# Editing a minibinder against an XRE family regulator

The target was an XRE family transcriptional regulator from Burkholderiaceae, possibly a single domain of it, and the binder was a helical miniprotein of 76 residues.

Target: MRTADQLESRAGIGIAAIPTAAGTPPALFLPDSLIARCVTFRDACALAWEYRANQALTKQVLAVHADLYPSHSSDYFHREKHNANGKARRDLPAEKIADDERVLGNRAISQYLARRGMLTLMEEVISARTHG

Starting binder: LYEILKNLPKYKEGRRWLMNQVEQLYEKVIAQGLEAAREGLRRYIDMLIDAADDLDPEDEDIREFKRELRRILRRL

Predicted complex (target, then binder):
């Protein structure tokens, strides 16, 4: 599991994986192949967490820097919508996206939303033509 | 969506990624031949240009990004 996860992280950014922990790169844009696999907003949040520039970053530290409740931050980045008790986990609020991406060191959530917005616009246009 | 689109074009890689997405969508829109699809893409490109104007309209890289978007608009 961890080995495959590490390989996926490297492969997602490329073999020359440039760790961004030392510098202040403006943003890390993930390959489109990873973004395209996200089906839901939650998928994109989990992806952004997986590829965080500082792998030592904890959800507690993220919560402090992005002004989140710590218990809510554990929900936001979990791939599974429902916990073991069947309760739905909280989603990351839209107003917190920019701060979270800044701390995480990538723009995966923004990339997903931009891509999803393009696709949704296309679907609406096609539906309007076929519906009318 | 506008606020998200402001966050991407301030980076060179973001502008490159956005242009790639727009060009891929352009090819699909043209292949479909639907006027409604063209109008949808025009609206999306207009939002990108507006977002770029909020960043730094005097920056030459931002101006080039806008020029590329407008080139696609003229072909739509």
């Amino acid at each position: 599991m961890r080995t495959a996860d590490q390989l996926e992280s490297r492969a997602g950014i490329g073999i020359a994986a440039i760790p961004t922990a030392a510098g202040t790169p403006p943003a890390l844009f993930l390959p489109d192949s990873l973004i395209a696999r996200c089906v839901t907003f939650r998928d994109a949040c989990a992806l952004a967490w997986e590829y965080r520039a500082n792998q030592a970053l904890t959800k507690q530290v993220l919560a402090v820097h992005a002004d989140l409740y710590p218990s809510h931050s554990s929900d936001y980045f979990h791939r599974e919508k429902h916990n073991a008790n069947g309760k739905a986990r909280r989603d990351l609020p839209a107003e917190k996206i920019a701060d979270d991406e800044r701390v995480l060191g990538n723009r995966a959530i923004s990339q997903y939303l931009a891509r999803r917005g393009m696709l949704t616009l296309m679907e609406e246009v096609i539906s309007a033509r076929t519906h009318g | 969506l506008y606020e998200i689109l402001k966050n991407l074009p301030k980076y060179k890689e973001g502008r490159r990624w956005l242009m790639n997405q727009v060009e891929q969508l352009y090819e699909k829109v043209i292949a479909q031949g639907l006027e409604a699809a063209r109008e949808g893409l025009r609206r999306y490109i207009d939002m990108l240009i507006d977002a770029a104007d909020d960043l730094d309209p005097e920056d030459e890289d931002i101006r080039e990004f806008k020029r590329e978007l407008r080139r696609i608009l003229r072909r739509l």

The site centered on a largely nonpolar helical stretch of the target, from S110 to I126, together with loop residues L28, F29 and L30. The charged residues D32, R115 and R129 also belonged to it.

All structures were computed, and every effect on binding came from a calculated interface score rather than an experiment. Each trial was built on, and compared with, the best design so far, called the parent. Edits always refer to the binder.

## Trial 1: L8K and E13W

Binder L8, in helix 1, lay against target F29 and S110, while E13 in helix 2 also touched F29. The pair of edits was predicted to be very harmful, and no reliable pose emerged. Burying lysine's charge or fitting a bulky tryptophan beside F29 could each have been responsible.

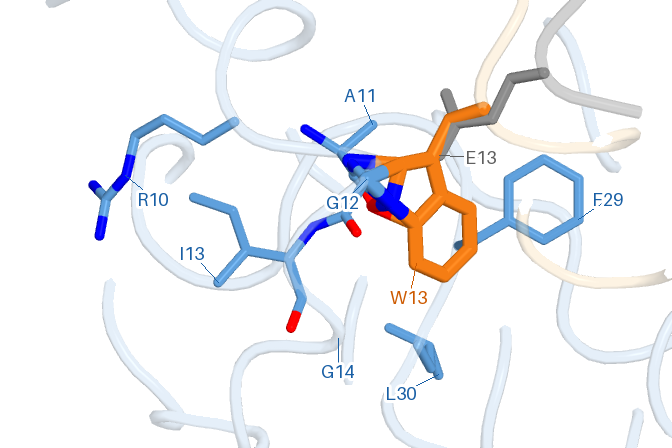
E13W near target F29 and L30, with the old side chain gray, the new one orange and target residues blue. Throughout, dashed lines are the polar contacts of just the one model drawn; some don't hold up in repeat predictions, and the text doesn't count them.

## Trial 2: L1K and I4S

The binder's first residue, L1, grazed target L113 and A114, and I4 in helix 1 nestled against I97, S110 and L113. This variant was far inferior by the score and could not be placed with confidence. Serine may have left a nonpolar patch uncovered, although the added lysine could also have mattered.

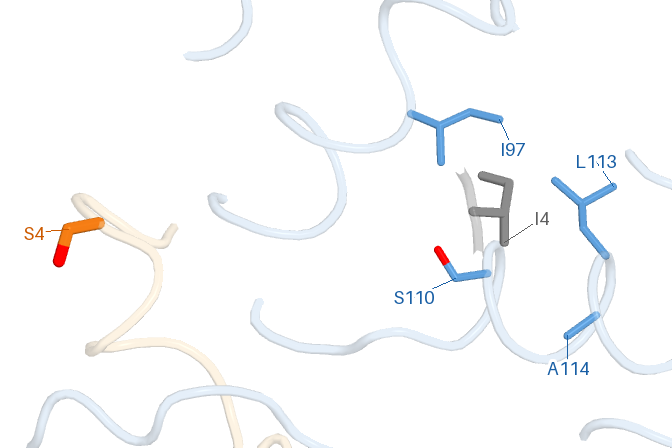
I4S laid onto the parent's pose, among target I97, S110, L113 and A114.

## Trial 3: L8K and Y11R

Lysine again replaced L8, the neighbor of target F29 and S110. Arginine replaced the loop residue Y11, which touched target F29 and R107 and hydrogen-bonded to the latter. The modelled interface deteriorated sharply, leaving the pose uncertain. A second large setback cast suspicion on L8K, though it was never tried alone, and target R107 may have repelled the new arginine.

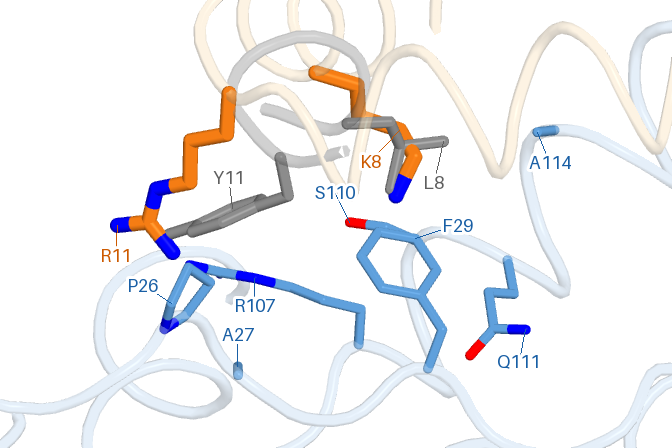
Y11R and L8K beside target F29, R107, S110 and Q111.

## Trial 4: E35Q and A37V

Both edits fell in helix 3, where E35 had no lasting contact and A37 only brushed target M122. Together they were predicted to be harmful. No dependable pose resulted, and the sparse original contacts did not explain why.

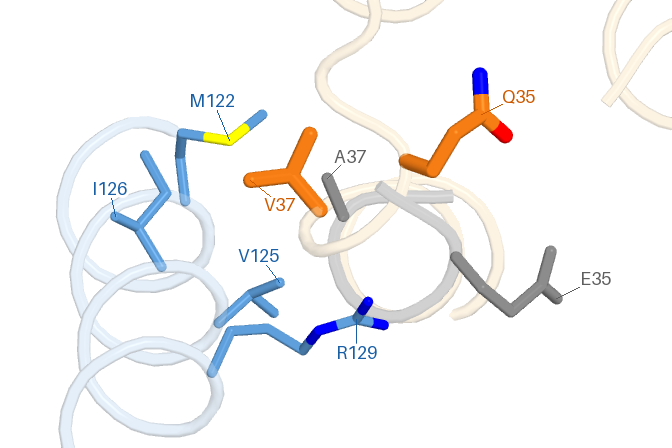
A37V and E35Q laid onto the parent's pose, near target M122, V125, I126 and R129.

## Trial 5: L1E and L25M

Binder L1 lightly touched target L113 and A114, while L25 in helix 2 rested on M118 and M122. The edits were predicted to be harmless but brought no gain, so the parent stayed.

E1 made no steady contact, and M25 kept both methionine partners, probably because it was a similar nonpolar side chain. Elsewhere, binder L8 reached target Q111 and binder E39 reached R129, while W17 lost target A114.

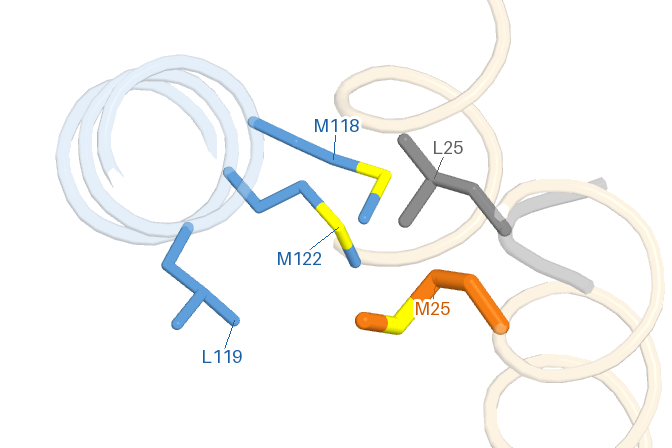
L25M next to target M118, L119 and M122.

## Trial 6: E13F and Q21V

In helix 2, E13 touched target F29, and Q21 hydrogen-bonded to target D32 while leaning on M118. The result was inferior by the score, with no trustworthy placement. Valine, which branches close to the backbone, may have suited the helix poorly, or phenylalanine may have crowded F29.

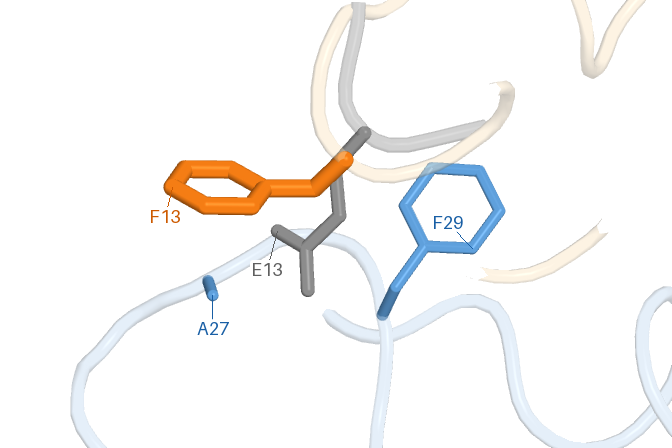
E13F beside target A27 and F29.

## Trial 7: L1I and W17R

L1 sat at the fringe of target L113 and A114, whereas W17 in helix 2 laid its broad ring against Q111 and A114. The modelled interface deteriorated badly, and its geometry was unresolved. Since position 1 had tolerated even glutamate, exchanging tryptophan for a flexible, charged arginine seemed the likelier cause.

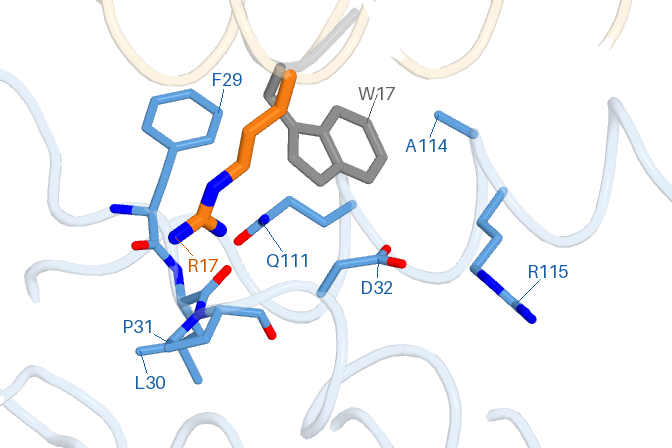
W17R laid onto the parent's pose, near target D32, Q111, A114 and R115.

## Trial 8: Y11L, L18R, E35F and A36P

Binder Y11 engaged target F29 and R107, and L18 in helix 2 skimmed M118. In helix 3, E35 had no regular partner, while A36 met target V125 and R129. The combination was predicted to be strongly harmful and gave no convincing pose. Proline could have distorted helix 3, or arginine could have put a charge in nonpolar surroundings, but the four effects were inseparable.

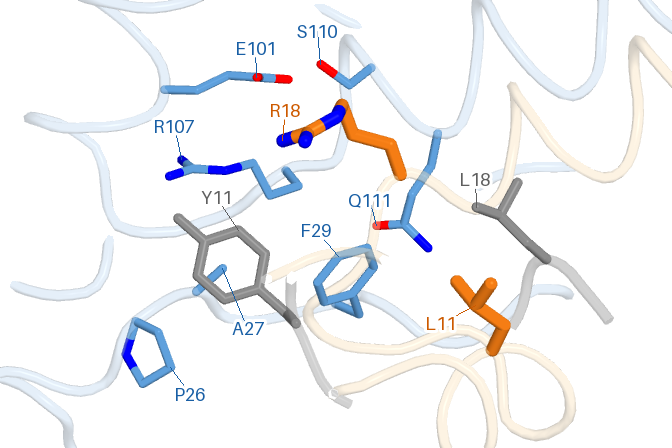
Y11L and L18R laid onto the parent's pose, with target F29, E101, R107 and Q111.

## Trial 9: E35D and Y44F

These helix 3 edits shortened E35, which lacked a steady partner, and removed the hydroxyl from Y44, which lay on target M118 and L121. The variant was about level with the parent by the score and was not kept.

D35 remained unengaged, and F44 held only M118. Binder N7 also lost its hydrogen bond to target E101. The ring at position 44 apparently served well enough without its hydroxyl.

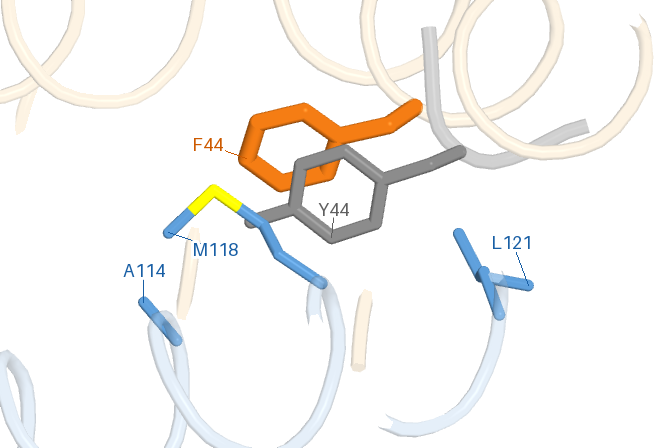
Y44F alongside target A114, M118 and L121.

## Trial 10: L8P and A36N

Binder L8 contacted target F29 and S110 from helix 1, and A36 contacted V125 and R129 from helix 3. By the score, the variant was greatly inferior. Its position on the target was uncertain. Proline lacks the backbone hydrogen that a helix uses for bonding and may have disrupted helix 1, while asparagine may have fitted poorly beside V125.

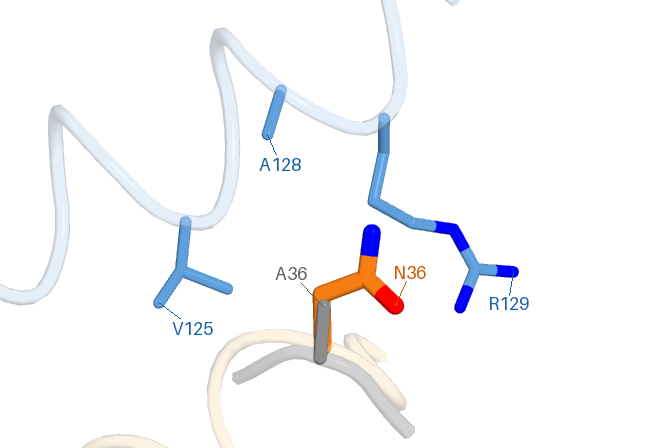
A36N laid onto the parent's pose, by target V125, A128 and R129.

## Trial 11: I4L and V29P

I4 touched target I97, S110 and L113, and V29 in helix 2 touched M122. The modelled interface deteriorated severely, with no reliable arrangement to inspect. A proline within helix 2 was a more plausible cause than the conservative leucine, though neither was isolated.

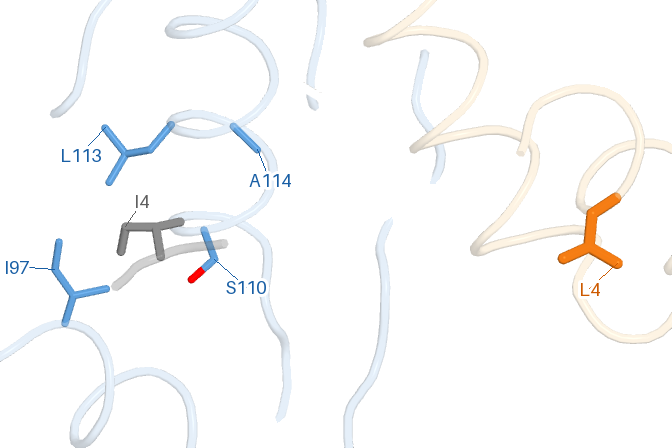
I4L laid onto the parent's pose, among target I97, S110, L113 and A114.

## Trial 12: L34S and A37M

The binder's loop residue L34 made glancing contact with target I126, as A37 in helix 3 did with M122. These edits were predicted to be harmless, without an advantage, and the parent was retained. Neither new side chain held a steady contact, suggesting that little had been lost or added.

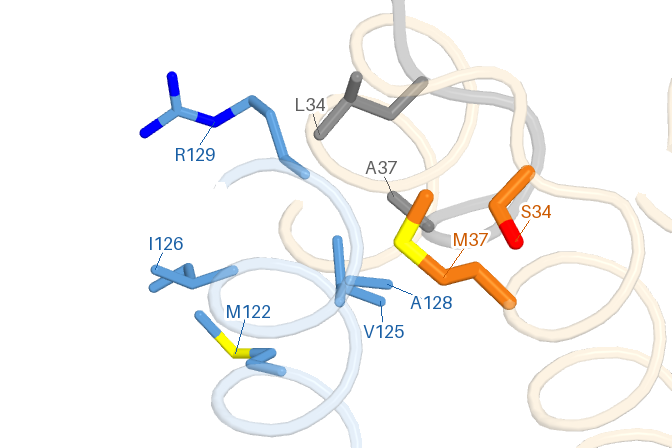
A37M and L34S near target M122, V125 and I126.

## Trial 13: L5I and Q21L

L5 in helix 1 rested on target A114. Q21 in helix 2 touched target M118 and hydrogen-bonded to D32. The modelled interface improved, and this variant became the parent.

I5 kept the A114 contact, while L21 gave up its old partners for target R115. Leucine may have suited the nonpolar stem of that arginine, although I5 could have contributed too. The gain came despite the loss of binder N7's hydrogen bond to E101, Y11's packing against R107 and L25's contact with M122.

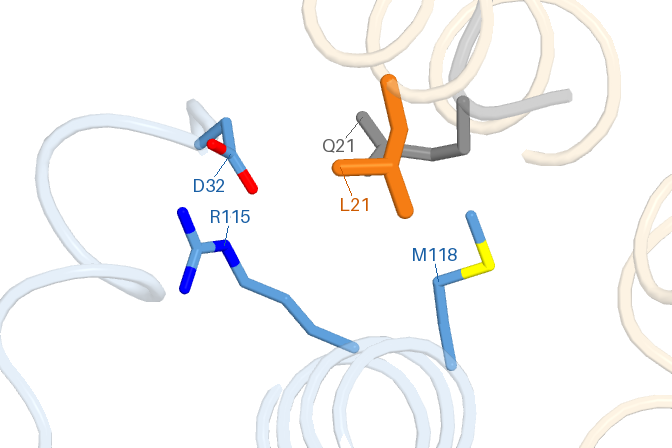
Q21L with target D32, R115 and M118.

## Trial 14: Y11Q and L21Y

In the new parent, Y11 lay against target L28 and F29 and hydrogen-bonded to R107, while L21 touched R115. Changing both was predicted to be harmful, and the parent stood.

Q11 kept the loop contacts but lost the hydrogen bond. Y21 stayed against R115 and bonded to its backbone, and binder Y44 picked up target L121. The contacts did not clearly explain the decline, though tyrosine may have fitted less comfortably than leucine at position 21.

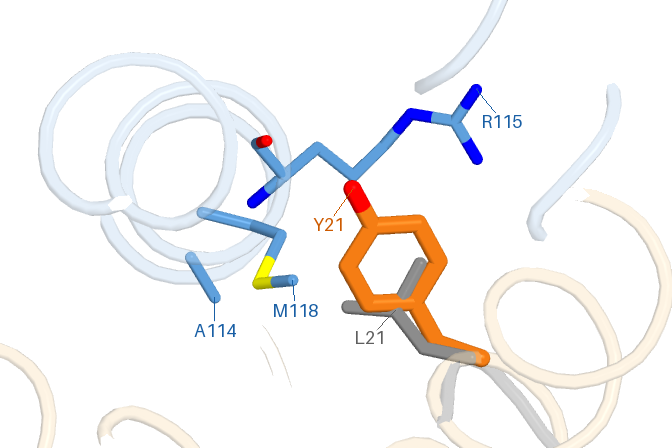
L21Y near target A114, R115 and M118, with the parent laid onto the new pose.

## Trial 15: N7G, L25S, A37K and M47Q

N7 in helix 1 no longer had a steady partner, and L25 in helix 2 touched target M118. In helix 3, A37 grazed target M122 and I126, and M47 grazed L121. The variant was superior by the score, so all four edits were carried forward.

K37 now settled against M122 and I126, although binder A36 lost target R129. G7 remained free, S25 kept M118, and Q47 still only brushed L121. Lysine's long carbon chain may have covered nonpolar surface that alanine could hardly reach, but the gain belonged to the set.

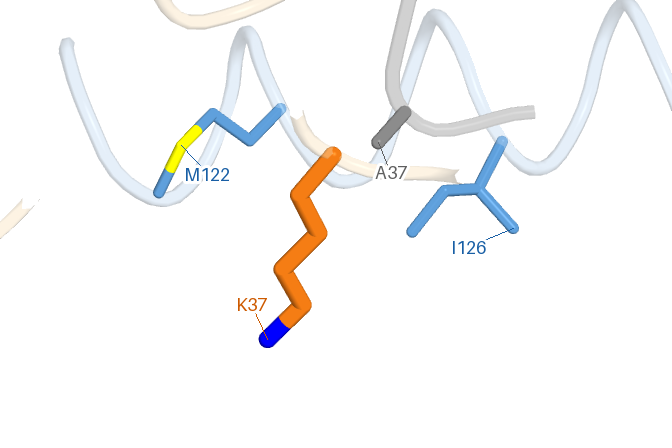
A37K beside target M122 and I126.

## Trial 16: Y11E and Y44F

Binder Y11 touched target L28 and F29 and hydrogen-bonded to R107. Y44 lay on target M118 and, in this parent, bonded to the backbone of A114. Replacing both tyrosines was predicted to be helpful, and the variant became the parent.

Both hydrogen bonds disappeared, as did contacts from binder W17 to A114 and binder R43 to L121. E11 retained L28 and F29, while F44 covered M118 and L121. Phenylalanine may have suited that nonpolar patch, and glutamate may have complemented nearby R107, though no salt bridge was seen. Y44F had brought no gain in trial 9, so E11 or the changed surroundings probably mattered.

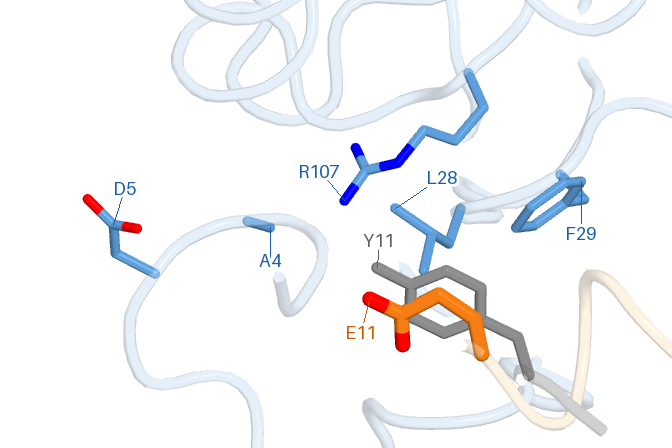
Y11E with target L28, F29 and R107.

## Trial 17: I4T and E13D

I4 in helix 1 now touched only target L113, and E13 in helix 2 still met F29. The modelled interface was essentially unchanged, and the parent was kept. T4 and D13 preserved those contacts. Threonine retains a branch and a methyl group that the serine of trial 2 lacked, which may have helped, though both the parent and the accompanying edit differed.

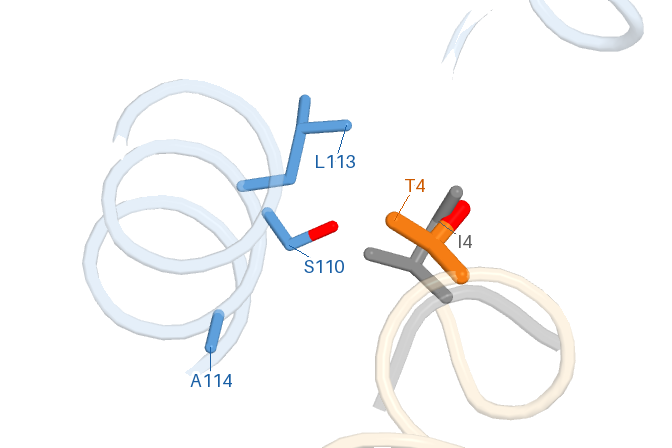
I4T near target S110, L113 and A114.

## The best design

The design from trial 16 was the best overall, carrying L5I, N7G, Y11E, Q21L, L25S, A37K, Y44F and M47Q. It was far superior to the start by the score, and its interface was predicted with confidence.

Final binder: LYEIIKGLPKEKEGRRWLMNLVEQSYEKVIAQGLEAKREGLRRFIDQLIDAADDLDPEDEDIREFKRELRRILRRL

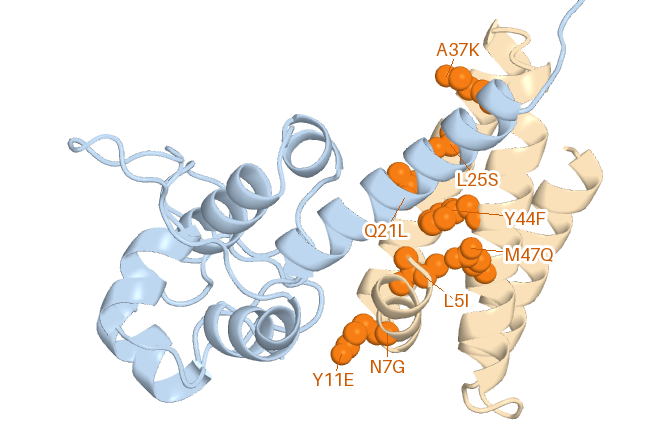
The final complex, with the target pale blue, the binder pale orange and side chains that differ from the start as orange spheres.

## What this target wants from a binder

The predictions favored nonpolar coverage of the target's helical stretch. Target M118 was the hub, contacted by binder L21, S25, L41 and F44. The best combination had leucine at 21 against target R115, an aromatic ring at 44 reaching L121, and a long lysine at 37 across M122 and I126. Binder A36, E39 and R43 extended the coverage over V125 and I126.

Elsewhere, the favored designs kept nonpolar side chains at binder positions 5, 8 and 17, facing target A114, F29 and Q111 respectively. Position 4 accepted isoleucine or threonine against L113, and acidic residues at 11 and 13 suited the target loop around F29.

The predictions argued against prolines in the binder's helices and against positive charges at positions 1, 8, 11, 17 and 18, although all of these came with other edits. Individual hydrogen bonds appeared dispensable, since the modelled interface improved even as several were lost.